# Residue Replacements in a Three-Helix Contact Surface on a DUF3562 Domain-Containing Protein

## The Covered Surface

The target was a DUF3562 domain-containing protein from Phytohabitans; the sequence studied may be one domain of it. The binder, a 79-residue minibinder, covered a patch built from helical residues and the loop between them. The patch was mixed in character, with a nonpolar centre and charged residues around it.

Target sequence: MTSEQDRPLIDEELREQFAVDHLKQALTSDFDDHPATEVEQAVEDAREQYADAPVRDFVPNLVERDARDRLKESG

Starting binder sequence: PPLLAHPLSKAAVIQFREGALVALEGGMPLRIVMARGQKHADRSEDIRSVLEEMIAHRKTEVAKATLRRTIARLRRELQ

Folding the sequences together gives this model.
Amino acid sequence: MTSEQDRPLIDEELREQFAVDHLKQALTSDFDDHPATEVEQAVEDAREQYADAPVRDFVPNLVERDARDRLKESG
Amino acid sequence: PPLLAHPLSKAAVIQFREGALVALEGGMPLRIVMARGQKHADRSEDIRSVLEEMIAHRKTEVAKATLRRTIARLRRELQ
Repeated sequence: MTSEQDRPLIDEELREQFAVDHLKQALTSDFDDHPATEVEQAVEDAREQYADAPVRDFVPNLVERDARDRLKESG
Repeated sequence: PPLLAHPLSKAAVIQFREGALVALEGGMPLRIVMARGQKHADRSEDIRSVLEEMIAHRKTEVAKATLRRTIARLRRELQ
């Protein structure tokens, strides 16, 4: 069976990564009573929950909500 | 009209509705949320129905309330 590779849309991956990078910066500022590494980990933990989501249009929005909820609970 | 792409799972549809709700709550304009959802309308009757409701009402507060109610219902139907 010849592998039919749907090449990923690199622009979508870059846009999602840019949104995540900006989110980490914003949350580090908003949760300045948390270490930056804890903020980053909360974002990455939230991202893992959506890693295989087939609809990606709102993933950064969902990641932000979940990361904020995690940081509020740990605070 | 047949679905042109692989149908989305119920879990993916719930995630779309949650993402749309969260985006609206964060201030994303309703027309932008609708435009993003339109990309998936041929993969799910549920998403098409949500978009038709958004078009009919054209009010962000109504869209949020509908999404909250339907997310809760769909989650109860999903194990």

On the target, Pro54, Val55, Asp57 and Phe58 lay in the loop, while Glu12, Arg15, Tyr50, Asn61, Leu62 and Arg65 lay in helices. Phe58 was the hub. In the starting model it was met by the binder's Phe16, Ala20 and Ala23 from the first helix, Met28 from the following loop, and Val33 and Arg36 from the second helix. Binder Leu8 rested against Pro54 and Val55, Ala12 against Pro54, and Gln15 against Tyr50 and Leu62. Around this centre, binder Glu18 paired with target Arg65, and binder Arg36, Lys39 and His40 all engaged target Asp57. Binder Arg75 was a possible weak point, since it placed a like charge near Arg65.

The structures and the binding outcomes below all came from computation; none has been measured. Each mutant was compared with the parent, meaning the best design up to that point.

## The Phe58 Contact and the First Helix

The first mutant combined two replacements, Ala23 to Val in the first helix and Arg36 to Trp in the second. It was predicted to bind much more weakly, and the parent was kept. In the parent, Ala23 touched target Phe58, and Arg36 touched Asp57 and Phe58 while its side chain hydrogen-bonded to the backbone of Asp57. The mutant's placement was too uncertain for its contacts to be read. Tryptophan cannot carry arginine's positive charge, which may have mattered beside an aspartate, but the two replacements were not separated.

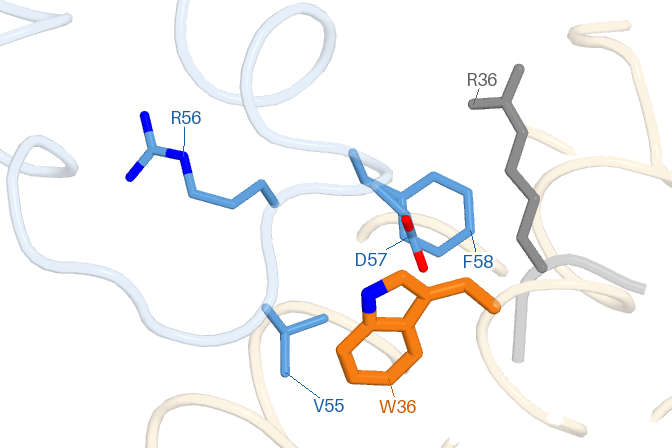
Arg36 to Trp, with the old side chain in gray, the new one in orange and target residues Val55, Arg56, Asp57 and Phe58 in blue; the mutant is laid onto the earlier design's pose. Throughout, dashed lines are the polar contacts of just the one model drawn; the text counts only contacts that most of the models share.

The next mutant carried Gln15 to Phe and Gly19 to Arg, both in the first helix. By the model it was far less likely to bind, so the parent stayed. Gln15 had rested on target Tyr50 and Leu62, and Gly19 had only grazed Phe58 and Leu62. Again the computed complex gave no reliable placement. A large charged side chain in place of glycine, so close to the target, probably fitted poorly, though Phe15 may have contributed.

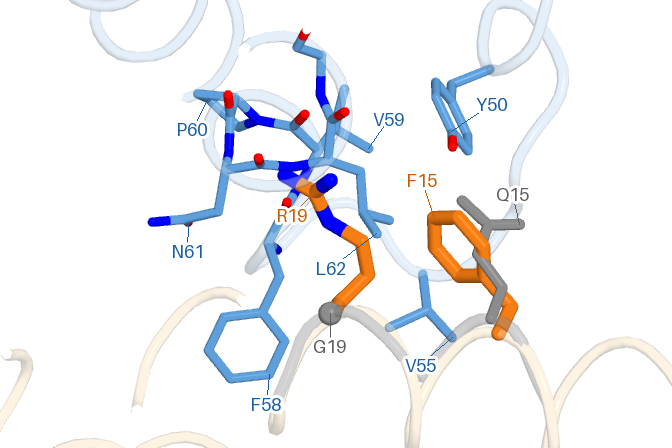
Gln15 to Phe and Gly19 to Arg, laid onto the earlier design's pose, near target residues Tyr50, Phe58, Asn61 and Leu62.

## The Second Helix and the Arg65 Edge

Two second-helix replacements followed, Arg31 to Glu and Gly37 to Val. Together they were predicted to be beneficial, and this mutant became the new parent. Position 31 had no steady target contact before or after. Position 37 had none as glycine, but Val37 reached target Phe58, a sensible match of nonpolar side chain and aromatic ring. Elsewhere, Glu18 gained contact with Leu62 and Arg65, while Leu8 lost Val55, Gln15 lost Leu62 and Met28 lost Phe58. The gain belongs to the pair, as neither replacement was modelled alone.

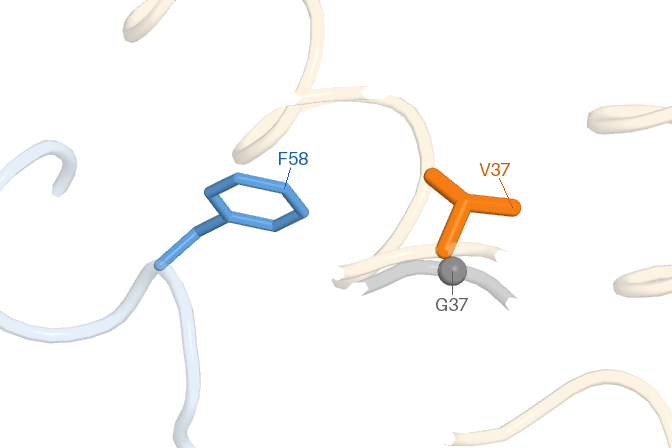
Gly37 to Val, with target residue Phe58.

In the first helix, Ala12 was then changed to Arg and Glu18 to Met. This mutant was predicted to bind more weakly than the parent, which was retained. Arg12 kept the contact with Pro54 and added Asp52, including a side-chain hydrogen bond to that residue's backbone. Met18, however, had no charge to pair with target Arg65 and only brushed Leu62 and Arg65. The lost salt bridge may have outweighed the new contacts at position 12, although the pairing of the edits leaves this open.

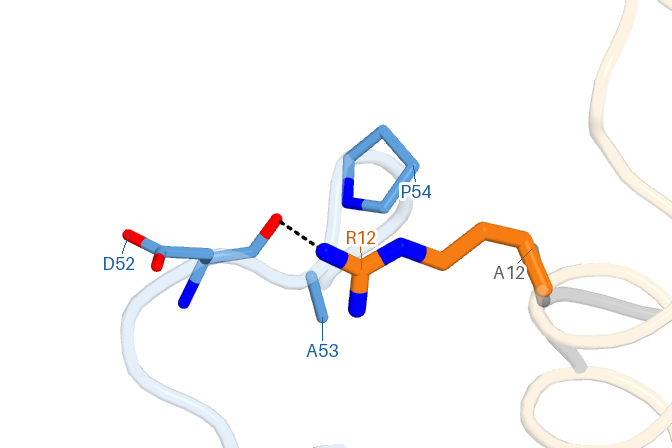
Ala12 to Arg, with target residues Asp52, Ala53 and Pro54.

Phe16 to Trp and Glu18 to Asp, also in the first helix, were tried together. The combination was computed to be unfavorable, and the parent stood. Asp18 preserved the salt bridge with Arg65 and the contact with Leu62, but its shorter side chain no longer lay against Arg65. Trp16 still met Val55 but lost Phe58, and Val37 lost Phe58 as well, while Leu8 regained Val55. Weaker coverage of Phe58 is a plausible reason for the result.

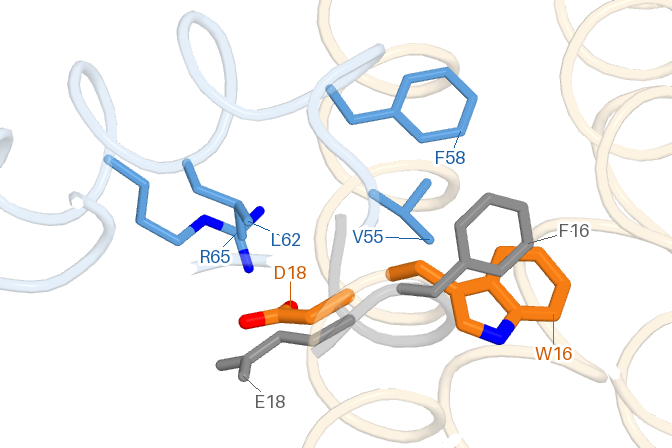
Phe16 to Trp and Glu18 to Asp, with target residues Val55, Phe58, Leu62 and Arg65.

## The Fourth Helix and the Pro54 Loop

A single replacement, Thr60 to Pro, was made in the fourth helix. It was predicted to be neutral, and the parent was not changed. Neither threonine nor proline made a steady contact with the target, so the interface itself offered little reason for a shift. Proline often disturbs helices, yet no penalty appeared in this prediction.

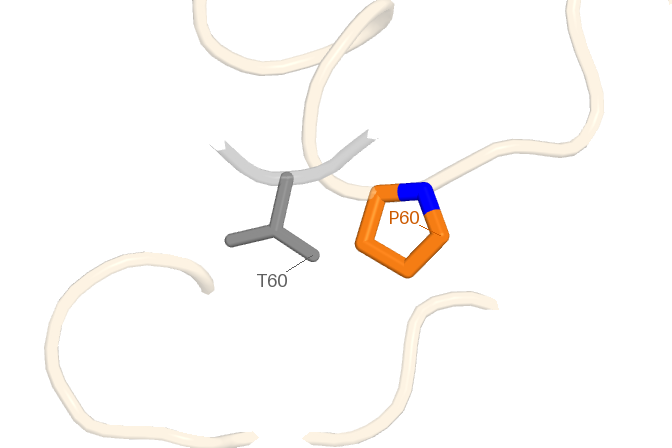
Thr60 to Pro; no target residue is close enough to be drawn.

Ala12 to Tyr in the first helix was next combined with Arg43 to Gln in the second. The model placed this mutant level with the parent, which was therefore kept. Where Ala12 had met only Pro54, Tyr12 spread over Ala53, Pro54 and Val55 and its side chain hydrogen-bonded to the backbone of Val55. Gln43 gave up a marginal contact with Pro54, and Glu18 lost its packing against Leu62 and Arg65. The gains near the loop may have been offset by these losses.

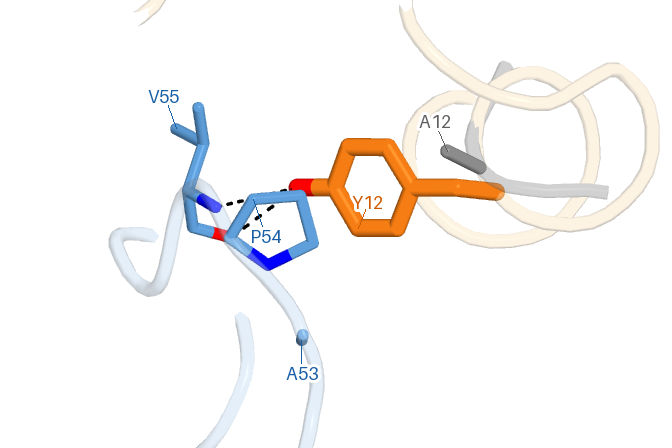
Ala12 to Tyr, with target residues Ala53, Pro54 and Val55.

## The First-Helix Face over Phe58

Ala20, in the first helix, was replaced by Arg alone. The mutant was predicted to bind much more weakly, and the parent remained in place. Alanine had made a small nonpolar contact with target Phe58. With arginine there, the model no longer gave a dependable arrangement of the two chains. A likely reason is that a charged group suited this nonpolar contact badly.

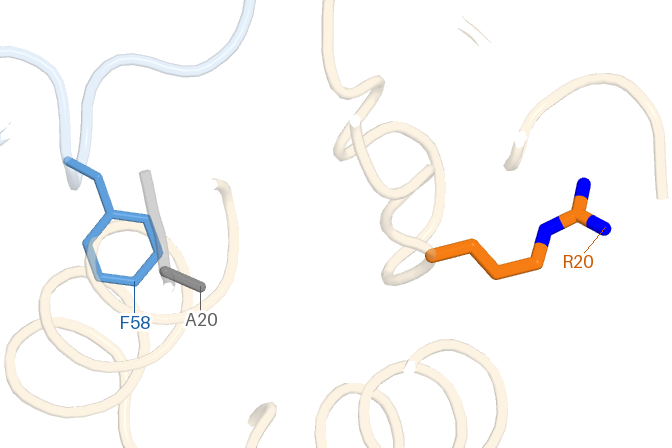
Ala20 to Arg, laid onto the earlier design's pose, with target residue Phe58.

Ala23 to Lys was paired with Arg36 to Gln, bringing together the first and second helices. The pair was computed to be strongly unfavorable, so the parent was kept. Lys23 still touched Phe58 and Asn61, as alanine had. Gln36 held on to Phe58 but lost both the packing against Asp57 and the hydrogen bond to its backbone. Glu18 also withdrew from Leu62 and Arg65, and Val33 from Phe58. Losing arginine's charge beside Asp57 may have hurt, but position 23 changed too.

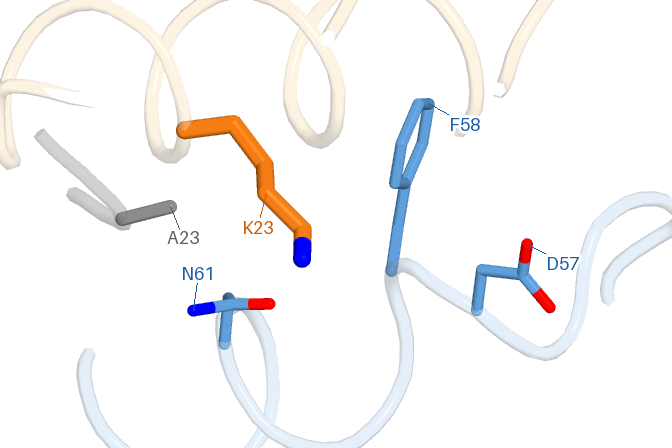
Ala23 to Lys, with target residues Asp57, Phe58 and Asn61.

Ala23 to Arg was then modelled without any other replacement. This mutant, too, was much less likely to bind, by the model, and the parent was unchanged. Arg23 kept the contacts with Phe58 and Asn61, yet Glu18 again lost its packing on Leu62 and Arg65, and Val33 lost Phe58. Here the predicted penalty belongs to position 23 itself. The larger side chain may have disturbed its neighbours where alanine had fitted.

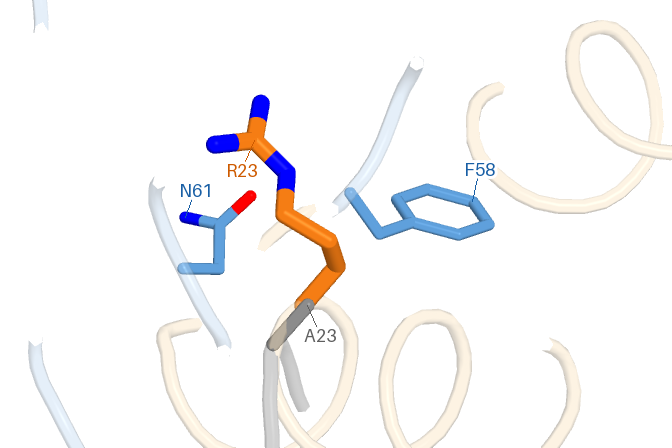
Ala23 to Arg, with target residues Phe58 and Asn61.

Another first-helix pair joined Glu18 to Tyr with Ala23 to Met. A large loss of binding was predicted, and the parent was carried forward. Tyr18 could not supply the negative charge that Glu18 had offered to Arg65, and Met23 was bulkier than the alanine that had touched Phe58 and Asn61. Either change may have contributed. The mutant had no trustworthy modelled interface from which to tell them apart.

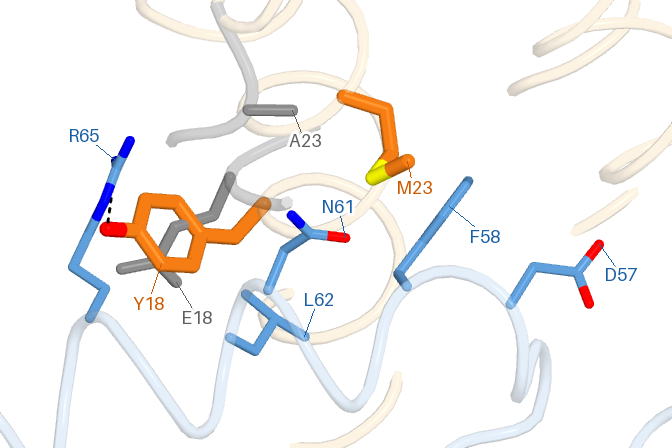
Glu18 to Tyr and Ala23 to Met, with target residues Asp57, Phe58, Asn61, Leu62 and Arg65.

Gln15 to Phe returned in the first helix, this time with Val37 to Gln in the second. The mutant was predicted to bind more weakly, leaving the parent in place. Gln15 had touched only Tyr50; Phe15 reached Tyr50, Ala53, Val59 and Leu62. Leu8 also gained Val55, and Phe16 gained Asp57. Against that, Gln37 lost the contact with Phe58, and Glu18 lost its packing on Leu62 and Arg65. The wider contact made by Phe15 did not translate into a better prediction, and the contacts do not settle why.

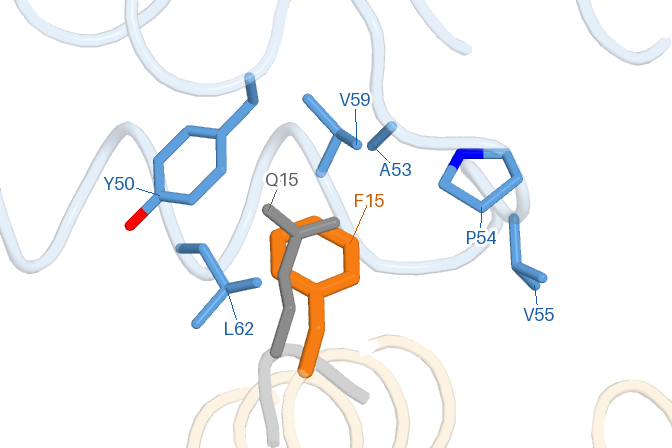
Gln15 to Phe, with target residues Tyr50, Ala53, Pro54, Val55, Val59 and Leu62.

Ala20 to Lys was a single replacement in the middle of the first helix. It was predicted to be strongly deleterious, and the parent stayed. The alanine had lain against Phe58, but the lysine mutant yielded no dependable placement on the target. As with arginine at this site, a positive charge was probably a poor substitute for a nonpolar contact.

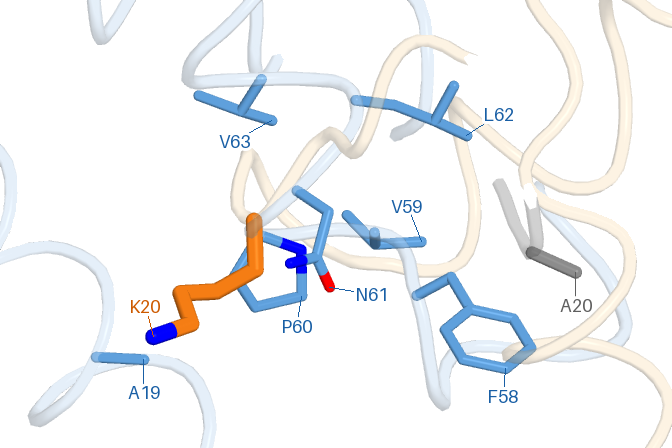
Ala20 to Lys, laid onto the earlier design's pose, near target residues Phe58, Asn61 and Leu62.

## Position 17, the Leu8 Loop and His40

Arg17 to His was made alone in the first helix. The mutant was predicted to bind more tightly and became the new parent. Neither arginine nor histidine had a steady contact with the target. Leu8 gained Val55, but Glu18 lost its packing on Arg65 and Val37 lost Phe58. These mixed changes do not explain the improvement, although the replacement itself can be credited because nothing else was altered.

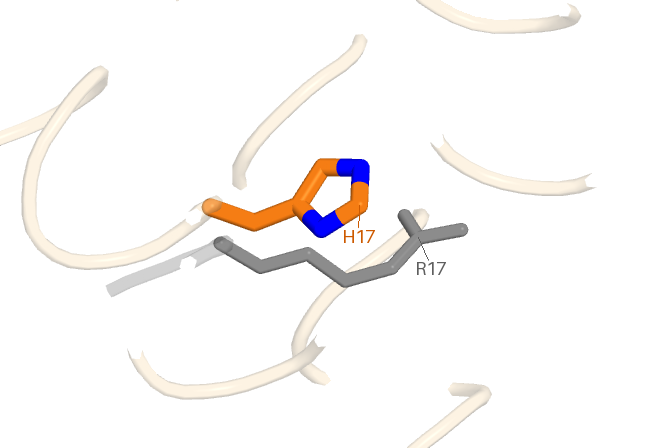
Arg17 to His; no target residue is close enough to be drawn.

In the loop before the first helix, Leu8 was replaced by Gln. This was computed to be unfavorable, and the parent was retained. Leu8 had covered Pro54 and Val55, whereas Gln8 made no steady contact with the target. The salt bridge between binder Lys39 and target Glu12 disappeared as well. Polar glutamine was probably a poor stand-in for leucine against these nonpolar residues.

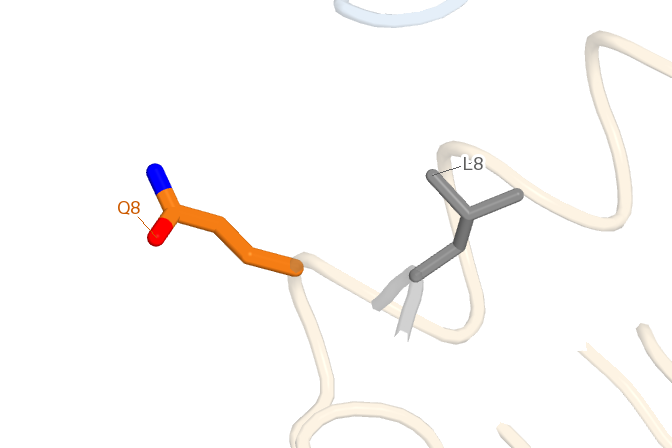
Leu8 to Gln, with the old binder laid onto the new pose; no target residue is close enough to be drawn.

His40 to Ser, in the second helix, was also tested singly. Its predicted effect was neutral, and the parent was kept. His40 had packed against Val55 and hydrogen-bonded to Asp57, while the smaller serine scarcely met either. Lys39 lost its salt bridge with Glu12, but Val37 recovered Phe58. That recovered nonpolar contact may have compensated for the losses.

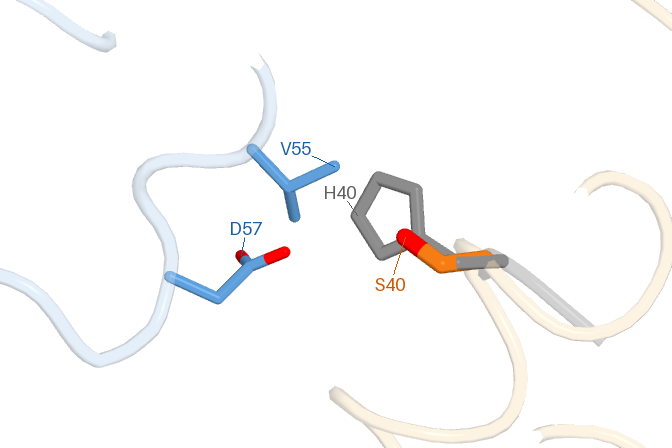
His40 to Ser, with target residues Val55 and Asp57.

## Phe58 and Its Neighbours

Ala20 to Phe and Arg36 to Tyr placed two aromatic side chains near target Phe58. The mutant was predicted to bind much more weakly, so the parent remained. Phe20 retained the Phe58 contact, and Tyr36 still met both Asp57 and Phe58. What disappeared was arginine's hydrogen bond to the backbone of Asp57, along with Ala23's contact with Asn61. The missing hydrogen bond and positive charge may have been costly, but Phe20 could not be excluded as a cause.

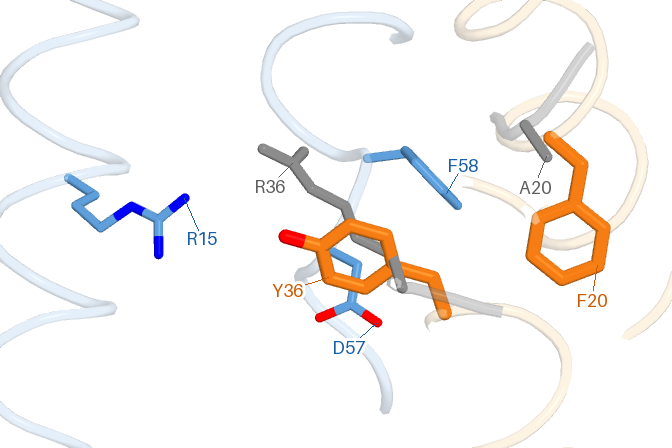
Ala20 to Phe and Arg36 to Tyr, with target residues Arg15, Asp57 and Phe58.

Ala20 to Trp was examined on its own. By the model, it was about as likely to bind as the parent, which was not replaced. Trp20 kept the contact with Phe58, and Val37 gained one there, while Val33 lost its own and Lys39 lost the salt bridge with Glu12. A large side chain at position 20 was therefore not disqualifying in itself, perhaps because tryptophan is aromatic and uncharged.

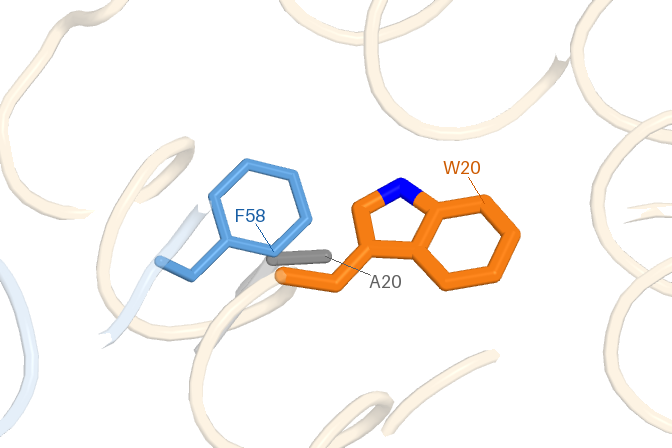
Ala20 to Trp, with target residue Phe58.

Gly19 to Phe, again in the first helix, was a single replacement. It was computed to be highly unfavorable, and the parent was kept. Glycine had lain close to Phe58, Asn61 and Leu62 with only slight contact. The phenylalanine mutant produced no reliable binding arrangement. Added bulk at this close approach was the likeliest problem.

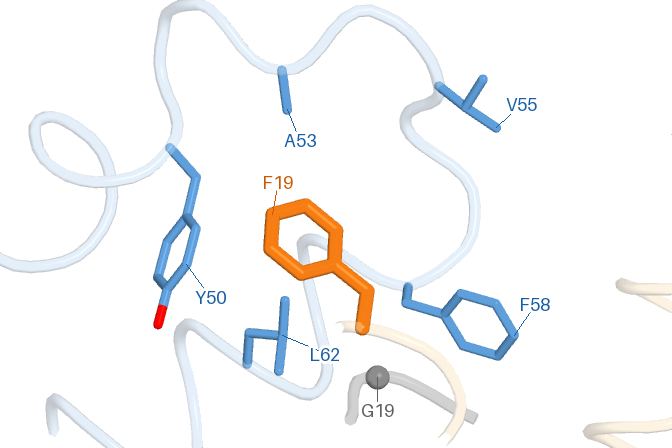
Gly19 to Phe, with target residues Tyr50, Ala53, Val55, Phe58 and Leu62.

## The Complete Interface

The overall best design was the starting binder with Arg31 to Glu, Gly37 to Val and Arg17 to His. It was predicted to bind much more tightly than the starting design.

Final binder sequence: PPLLAHPLSKAAVIQFHEGALVALEGGMPLEIVMARVQKHADRSEDIRSVLEEMIAHRKTEVAKATLRRTIARLRRELQ

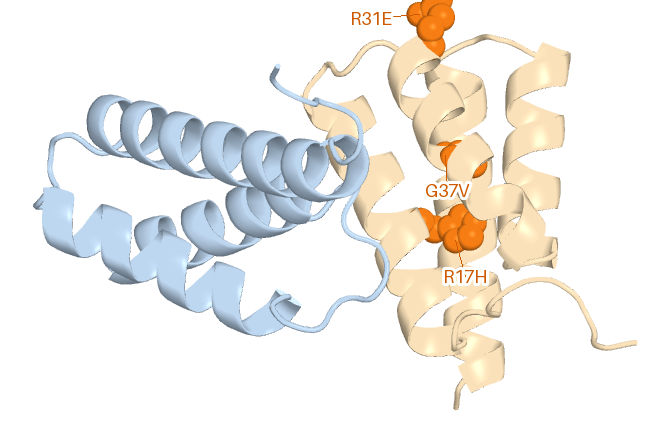
The whole final complex, with the target in pale blue, the binder in pale orange and the side chains that differ from the start shown as orange spheres.

## What This Target Wants from a Binder

The predictions favored a nonpolar binder surface around target Phe58, edged by charges that complement the target. In the final model, Phe16, Ala20, Ala23, Val33 and Arg36 all met Phe58. Position 20 appeared to need an uncharged side chain: alanine and tryptophan were predicted to perform alike, whereas lysine and arginine were strongly unfavorable. Position 23 favored small alanine; arginine alone was very costly, and valine, lysine and methionine also fared badly, though each came with another replacement. Glycine was favored at position 19, where phenylalanine alone carried a large predicted penalty.

Near Pro54 and Val55, position 8 called for a nonpolar side chain such as leucine rather than glutamine. At position 36, arginine suited the Asp57 and Phe58 corner, and every mutant lacking it was predicted to be far weaker, always alongside a second change. Lys39 complemented Glu12 and Asp57 in the final model but sat near Arg15, a like charge. His40 appeared replaceable.

Other lessons are less certain. Replacing Glu18 never helped, but it was always changed with another residue, and its contact with Arg65 was not a steady feature of the final model. Val37 arrived in a favorable pair, yet its Phe58 contact came and went. His17 helped by prediction without a contact to explain it. For this target, the predictions favor preserving the small, nonpolar fit around Phe58 and the positive charge beside Asp57, and avoiding positive charge at position 20 and bulk at positions 19 and 23.